# A minibinder for a YqcC-like domain-containing protein

The target was a YqcC-like domain-containing protein from Pseudomonadota.

Target sequence: MQQQSLTELLDNIEAELRRLRYLVGEPTLPAGVSSAFGYGQVSFEQWLGHVFLPNARAAVASNELPGSSHVAGAAVRNLDGADEADTLLGLLAAFDAKINRLGATQGPSRGA

Starting minibinder: GVLNMDFSEYLKSLSDEELDEFFSAVKNRRRSFYIYMANLLEEADPEERKEIINAFKKVFEERMKGKLEGDEKEAIKDFFDFLEEKIRELENQ

The two are predicted to dock like this:
């Protein structure tokens, strides 16, 4: 089975977020959400659609990828064990793995 | 370098509460955790897969020594049996 690119993974993650109704409309946050947005201002589901997804897409587009990613682990802890999210979780795990593999091979100093 | 050192360090960075949530997922047979673990093993190099399993065993070590009901003991056994079977499956692709 062919391994998906980061862009394909993000496209599939977005599709799952929309299927699950975790993301409706364009990615955006309610007015007044602070940089400490985890303190009850947005759910983890809203964070995936409105923060993670656009930030991950920007990182891929700019090729300025983070050194590591552990979103799937957070999802296991934060999403209720609802079976309907199984596909989303697998996609997040594949995304984490691909970021982490690239971080291991690129090292801290990237060529210009 | 071929060891999954980043994942072991990740688990060590988690709080006791976060590790308890992972352990609870095992005891309650949560499908999300099985899916998560299957994907971790699929993405890992073959030589790193046992290190991932051992990393979980290590962070769960004290919890496994605690008082566990019979069904909880069976859930934990089934979880690690699943991981070992998944490794065999991946080796035989």
């Amino acid at each position: 089975m062919q391994q998906q690119s980061l862009t394909e993974l993000l496209d599939n993650i977005e599709a799952e977020l929309r299927r699950l109704r975790y993301l409706v409309g364009e990615p955006t946050l309610p007015a007044g959400v602070s940089s400490a947005f985890g303190y009850g201002q947005v759910s983890f589901e809203q964070w995936l659609g409105h923060v993670f997804l656009p930030n991950a897409r920007a990182a891929v587009a700019s090729n300025e990828l983070p050194g590591s990613s552990h979103v799937a682990g957070a999802a296991v802890r934060n999403l209720d064990g609802a079976d309907e999210a199984d596909t989303l979780l697998g996609l997040l795990a594949a995304f984490d793995a691909k970021i982490n593999r690239l971080g291991a091979t690129q090292g801290p100093s990237r060529g210009a | 370098g071929v060891l999954n050192m980043d994942f072991s360090e990740y688990l060590k960075s988690l709080s006791d509460e976060e590790l308890d949530e992972f352990f609870s997922a095992v005891k309650n047979r949560r499908r999300s955790f099985y899916i998560y673990m299957a994907n971790l093993l699929e993405e890992a190099d073959p030589e790193e897969r046992k290190e991932i399993i051992n990393a979980f065993k290590k962070v769960f070590e004290e919890r496994m020594k605690g008082k566990l009901e019979g069904d909880e003991k069976e859930a934990i056994k089934d979880f690690f049996d699943f991981l070992e079977e998944k490794i065999r499956e991946l080796e035989n692709q």

Every structure and outcome here was a computational prediction, not a laboratory measurement.

## The surface around target R77

Design 1 changed Y to F at position 10, and its predicted binding was far worse than that of the starting sequence, the initial reference. Binder Y10, in helix 1, had rested against target H70 and hydrogen-bonded to target R77. Phenylalanine kept the ring without the hydroxyl, and the binder could no longer be placed reliably, suggesting that the hydroxyl helped to anchor it.

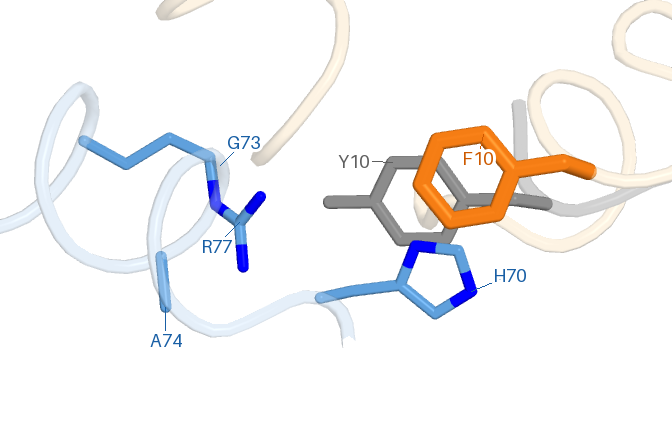
Y to F at position 10 is overlaid on the reference pose, with the old side chain gray, the new one orange and target H70, G73, A74 and R77 blue. In every panel, a dashed line is a polar contact in that particular model; the description keeps to bonds found in a majority of the models.

Design 2 combined E to W at position 18 with I to V at position 35, a pair predicted to compromise affinity severely. Binder E18, in helix 2, had formed a salt bridge with target R77, while I35, in helix 3, had touched target D86 and L89. No dependable binding mode emerged. Losing the negative charge beside R77 was a plausible cause, although neither substitution was tested alone.

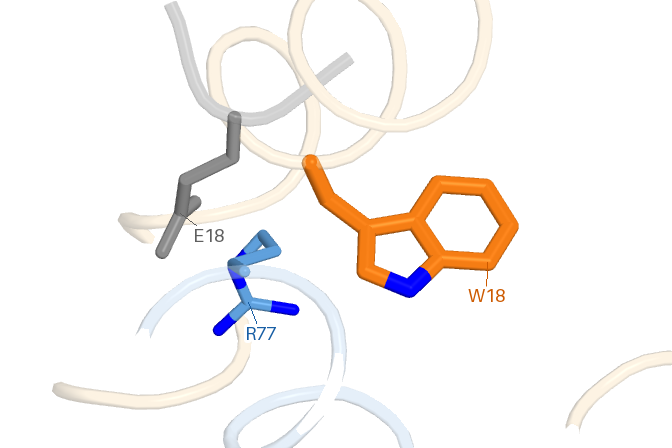
E to W at position 18 is overlaid on the reference pose beside target R77.

## Helix 3 and the neighboring helices

Design 3 introduced S to R at position 32. Judged against the reference, it conferred greatly improved predicted binding. Binder S32, in helix 3, had only grazed target V76 and L89. Arginine packed against both and against target G81, and it hydrogen-bonded to the backbone of target L79, D80 and A82. Its length probably let it cover a surface beyond the reach of serine. The binder also shifted, and its D45 gained a salt bridge with target R101. This design became the reference.

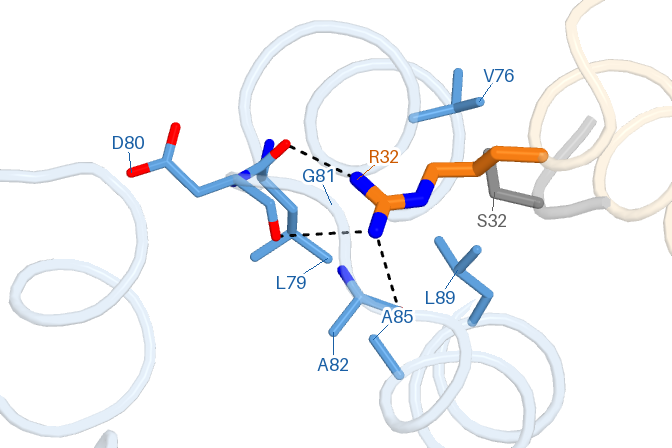
S to R at position 32 is shown with target V76, L79, D80, G81, A82 and L89.

Design 4 carried E to D at position 21 and F to V at position 33. According to the structural model, these substitutions decreased binding sharply. Binder E21 had formed a salt bridge with target R77, and binder F33 had lain against target V76. Both replacements were shorter and may have failed to reach those partners, but the complex was too uncertain to tell.

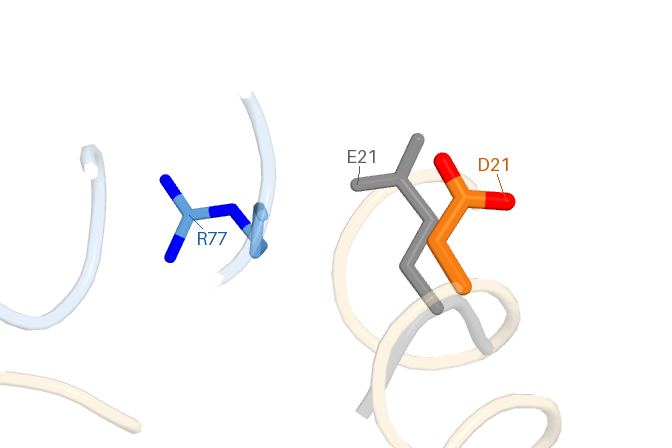
E to D at position 21 is superimposed on the reference pose near target R77.

With G to Q at position 1 and Y to L at position 10 in place, design 5 was predicted to engage the target far less well than the reference. Binder G1 had only brushed target G107, and binder Y10 had still leaned on target H70, though without its earlier bond to R77. The variant found no convincing placement. Together with design 1, this suggested a preference for tyrosine at position 10, although the glutamine could have contributed.

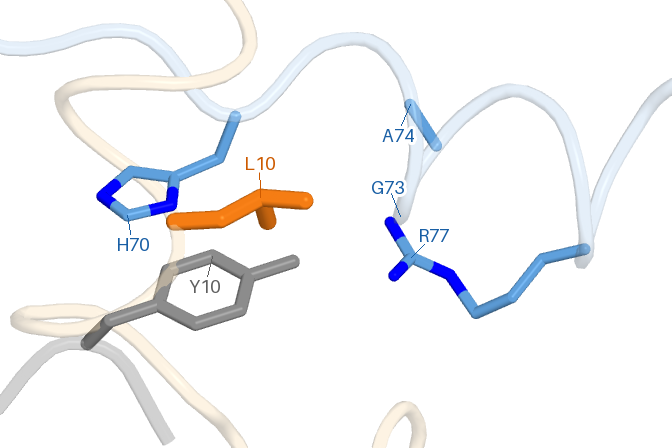
Y to L at position 10 is overlaid on the reference pose with target H70, G73, A74 and R77.

Design 6 changed M to W at position 5 and I to R at position 35, and its computed binding fell far below that of the reference. Binder M5 had made marginal contact with target H70 and N100, and binder I35 had packed against target D86. Although arginine might have paired with that aspartate, no reliable complex resulted. Added bulk at either site could have crowded the interface.

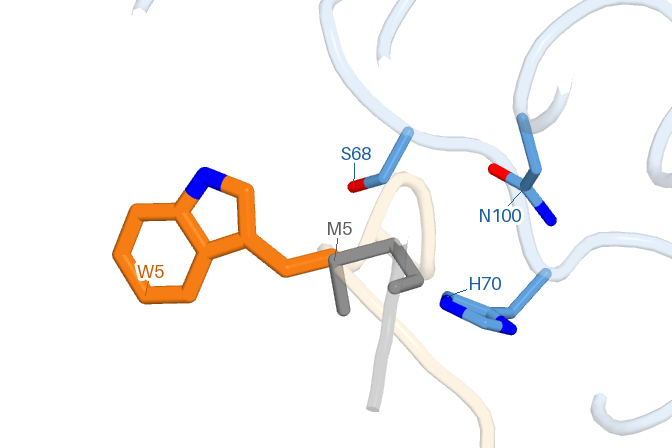
M to W at position 5 is superimposed on the reference pose near target S68, H70 and N100.

In design 7, N to S at position 4 and I to V at position 35 were together predicted to boost affinity. Neither residue at binder position 4 held a lasting contact. Binder V35 touched target L89 as well as D86, where isoleucine had met only D86. In helix 1, binder L3 gained packing against target A97 and R101, and binder D6 gained a hydrogen bond to target N100. The smaller valine may have let the binder settle closer, or serine may have adjusted helix 1. Both substitutions joined R32 in the new reference.

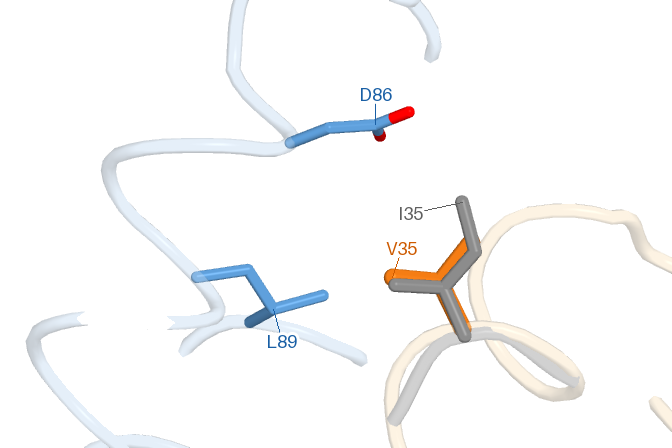
I to V at position 35 is shown with target D86 and L89.

## The periphery and helix 1

Design 8 introduced R to K at position 63, which conferred essentially no change in predicted binding relative to the reference. Neither side chain, in helix 4, made sustained contact with the target, and the positive charge was conserved. Binder R32 lost its packing against target G81 at no evident cost. The substitution was not kept.

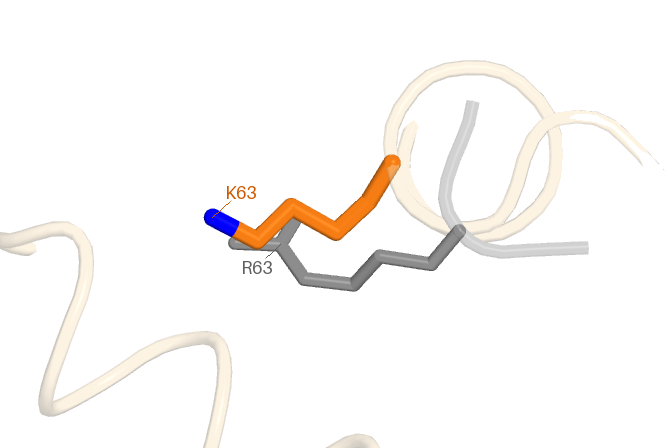
R to K at position 63 is shown, with no target residue near enough to draw.

Design 9 paired D to A at position 6 with Y to F at position 10, and in the structural model binding decreased steeply. Binder D6 had hydrogen-bonded to target N100, and binder Y10 had contacted target H70. Both side chains lost their polar groups, and the binder's position became uncertain. Phenylalanine alone had been damaging in design 1, so the cost of the alanine remained unknown.

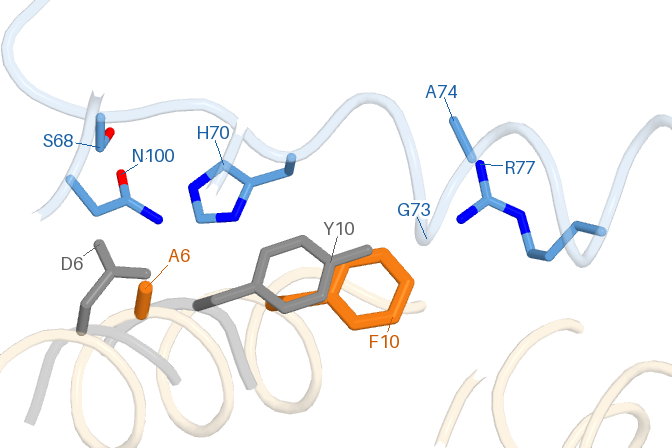
D to A at position 6 and Y to F at position 10 appear with target residues including H70, R77 and N100.

## From the target loop toward R101

With R to L at position 32 and N to S at position 39, design 10 was expected to engage the target about as well as the reference. Binder L32 gave up arginine's hydrogen bonds to the loop but still covered target V76 and L89, and added target L79 and A85. Binder position 39 only skimmed the target with either residue. Elsewhere, binder R30 and E48 gained salt bridges with target D80 and R101, respectively, and binder Y36 reached target L89. Packing on V76 and L89 may therefore have been the main role of position 32, although the new contacts could have offset a loss. The reference was unchanged.

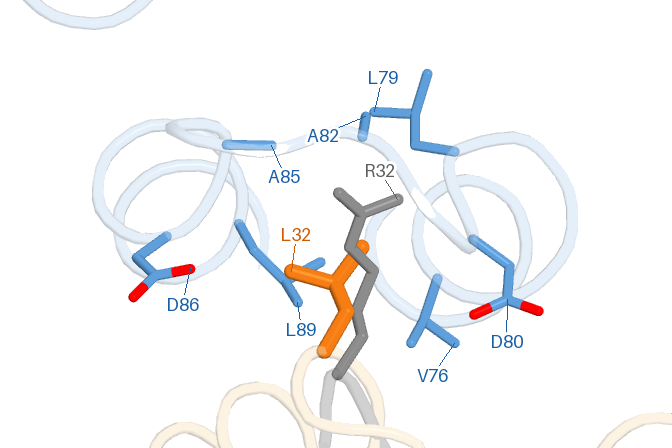
R to L at position 32 is shown with target residues including V76, L79, A85 and L89.

Design 11 changed E to R at position 21 and E to Y at position 43, and its modelled binding was far worse than that of the reference. Binder E21 had paired with target R77. Binder E43, in helix 3, had packed against target A94 and A97 and made a backbone hydrogen bond to target R101. No trustworthy arrangement remained. Repulsion between the two arginines was a likely factor, though the bulky tyrosine could also have interfered.

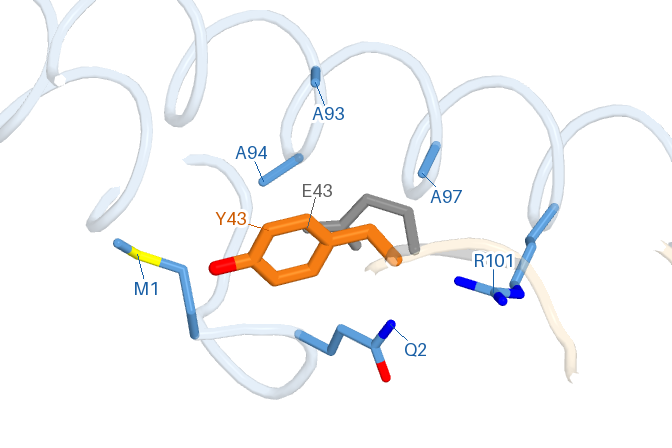
E to Y at position 43 is overlaid on the reference pose near target A93, A94, A97 and R101.

In design 12, E to N at position 43 was predicted to leave affinity about the same. Binder N43 lost contact with target A94 but kept target A97 and the backbone hydrogen bond to target R101, while binder N39 gained packing against target A93. A negative charge at position 43 thus seemed dispensable. The reference retained glutamate.

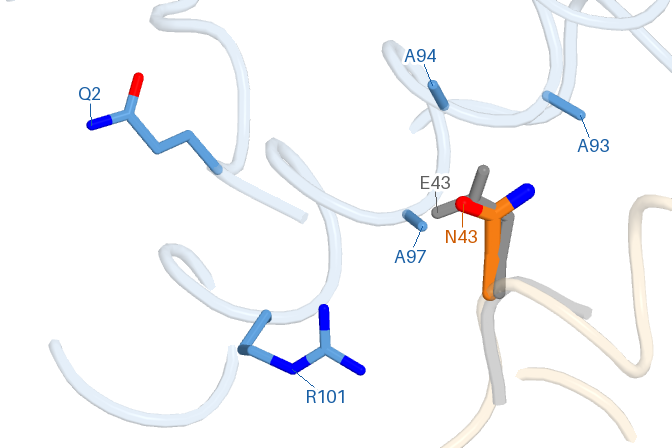
E to N at position 43 is shown with target A93, A94, A97 and R101.

Design 13 introduced E to K at position 42. Compared with the reference, it conferred no appreciable change in computed binding. Although this position lay in helix 3, neither side chain engaged the target consistently, which probably explained the tolerance of a reversed charge. Lysine was not carried forward.

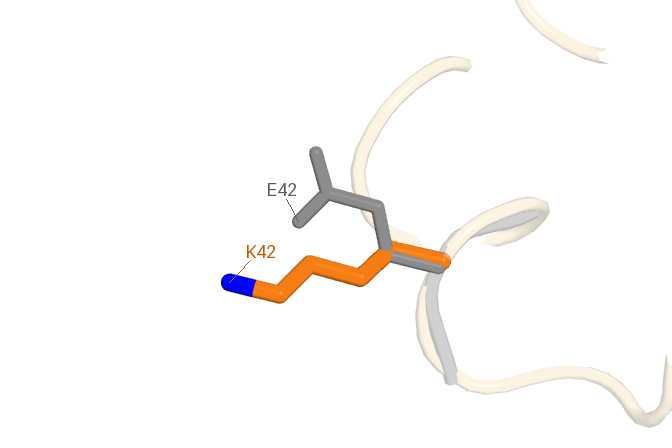
E to K at position 42 is shown, with no target residue within drawing range.

Design 14 combined E to N at position 43 with G to E at position 70. According to the model, binding was largely unaffected. Binder N43 preserved the contacts with target A94, A97 and R101, and binder position 70, in helix 5, had no stable contact before or after. Binder L3 lost target A97 and binder D6 lost target N100, perhaps balanced by a new salt bridge from binder E48 to target R101. The reference stood.

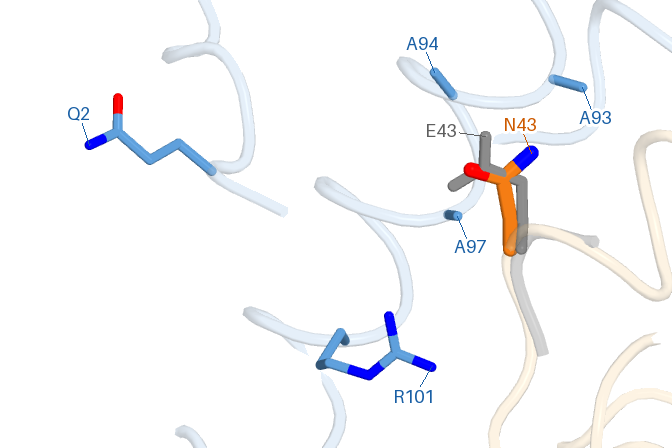
E to N at position 43 appears beside target Q2, A93, A94, A97 and R101.

## The small residues of the target helices

With Y to W at position 36, design 15 was predicted to engage the target far more weakly than the reference. Binder W36, in helix 3, touched target A72, G73 and V76, just as tyrosine had. However, binder F22 exchanged target V76 for G73, and binder R32 lost target G81. The larger ring may have displaced its neighbors, but these modest changes did not fully explain so large a loss.

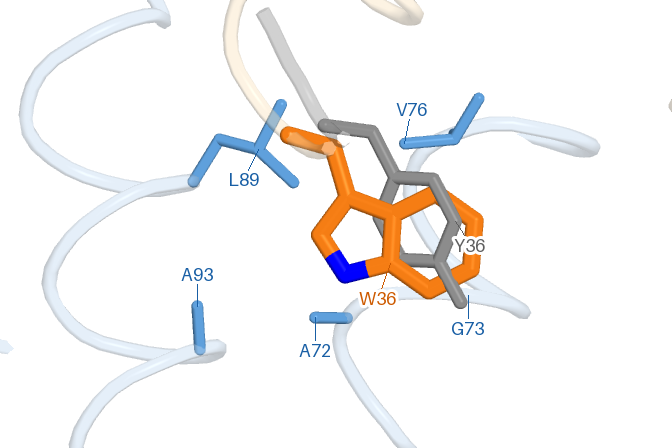
Y to W at position 36 is shown with target A72, G73, V76, L89 and A93.

Design 16 changed D to E at position 6 and E to A at position 43, and its predicted binding was far below that of the reference. Binder E6 still touched target N100 but hydrogen-bonded to target H70 instead. Binder A43 kept the backbone bond to target R101 while losing target A94 and A97. Binder V2 and Y10 gained contacts with target N100 and G73, respectively, whereas binder E21 lost its salt bridge with target R77 and binder F22 lost target V76. Either substitution might have tilted the binder at the expense of helix 2, and neither was kept.

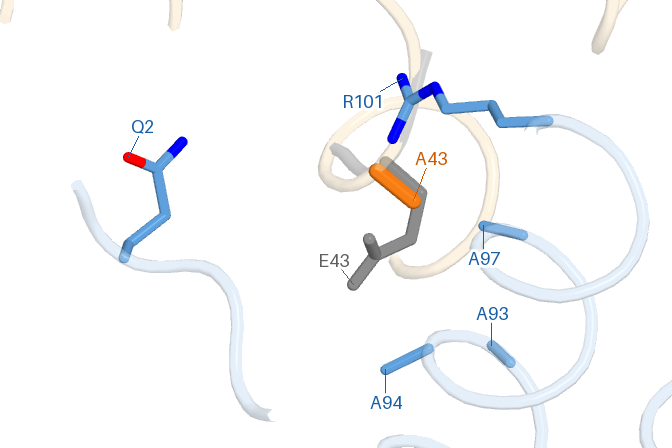
E to A at position 43 is shown with target A93, A94, A97 and R101.

## The interface as a whole

Design 7 was the best overall, with predicted binding far better than that of the start and a confidently modelled interface. It carried N to S at position 4, S to R at position 32 and I to V at position 35.

Final minibinder: GVLSMDFSEYLKSLSDEELDEFFSAVKNRRRRFYVYMANLLEEADPEERKEIINAFKKVFEERMKGKLEGDEKEAIKDFFDFLEEKIRELENQ

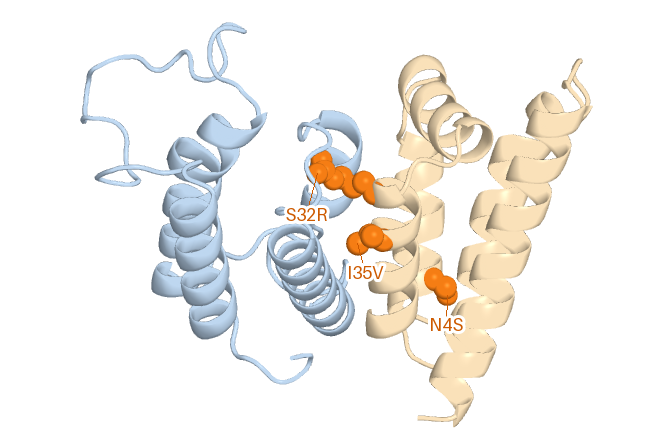
The final complex is shown with the target pale blue, the binder pale orange and the side chains that differ from the start as orange spheres.

The predictions favored a side chain at binder position 32 large enough to cover target V76 and L89. Arginine also bonded to the adjoining loop, and leucine served comparably alongside serine at position 39. Valine at position 35 was favored in combination with serine at position 4. Binder F22, F33 and Y36 surrounded target V76 with aromatic rings, and binder Y10 lay against target H70. Complementary charges bordered this patch: binder E18 and E21 met target R77, binder R31 met target D83 and D86, and binder D45 met target R101. Position 43 accepted glutamate or asparagine, both of which reached target A97.

The predictions most clearly disfavored phenylalanine at position 10 and tryptophan at position 36. With less certainty, because the substitutions came in pairs, they also argued against altering the acids at positions 6, 18 and 21, shrinking binder Y10 or F33, enlarging positions 5 and 35, and placing alanine or tyrosine at position 43.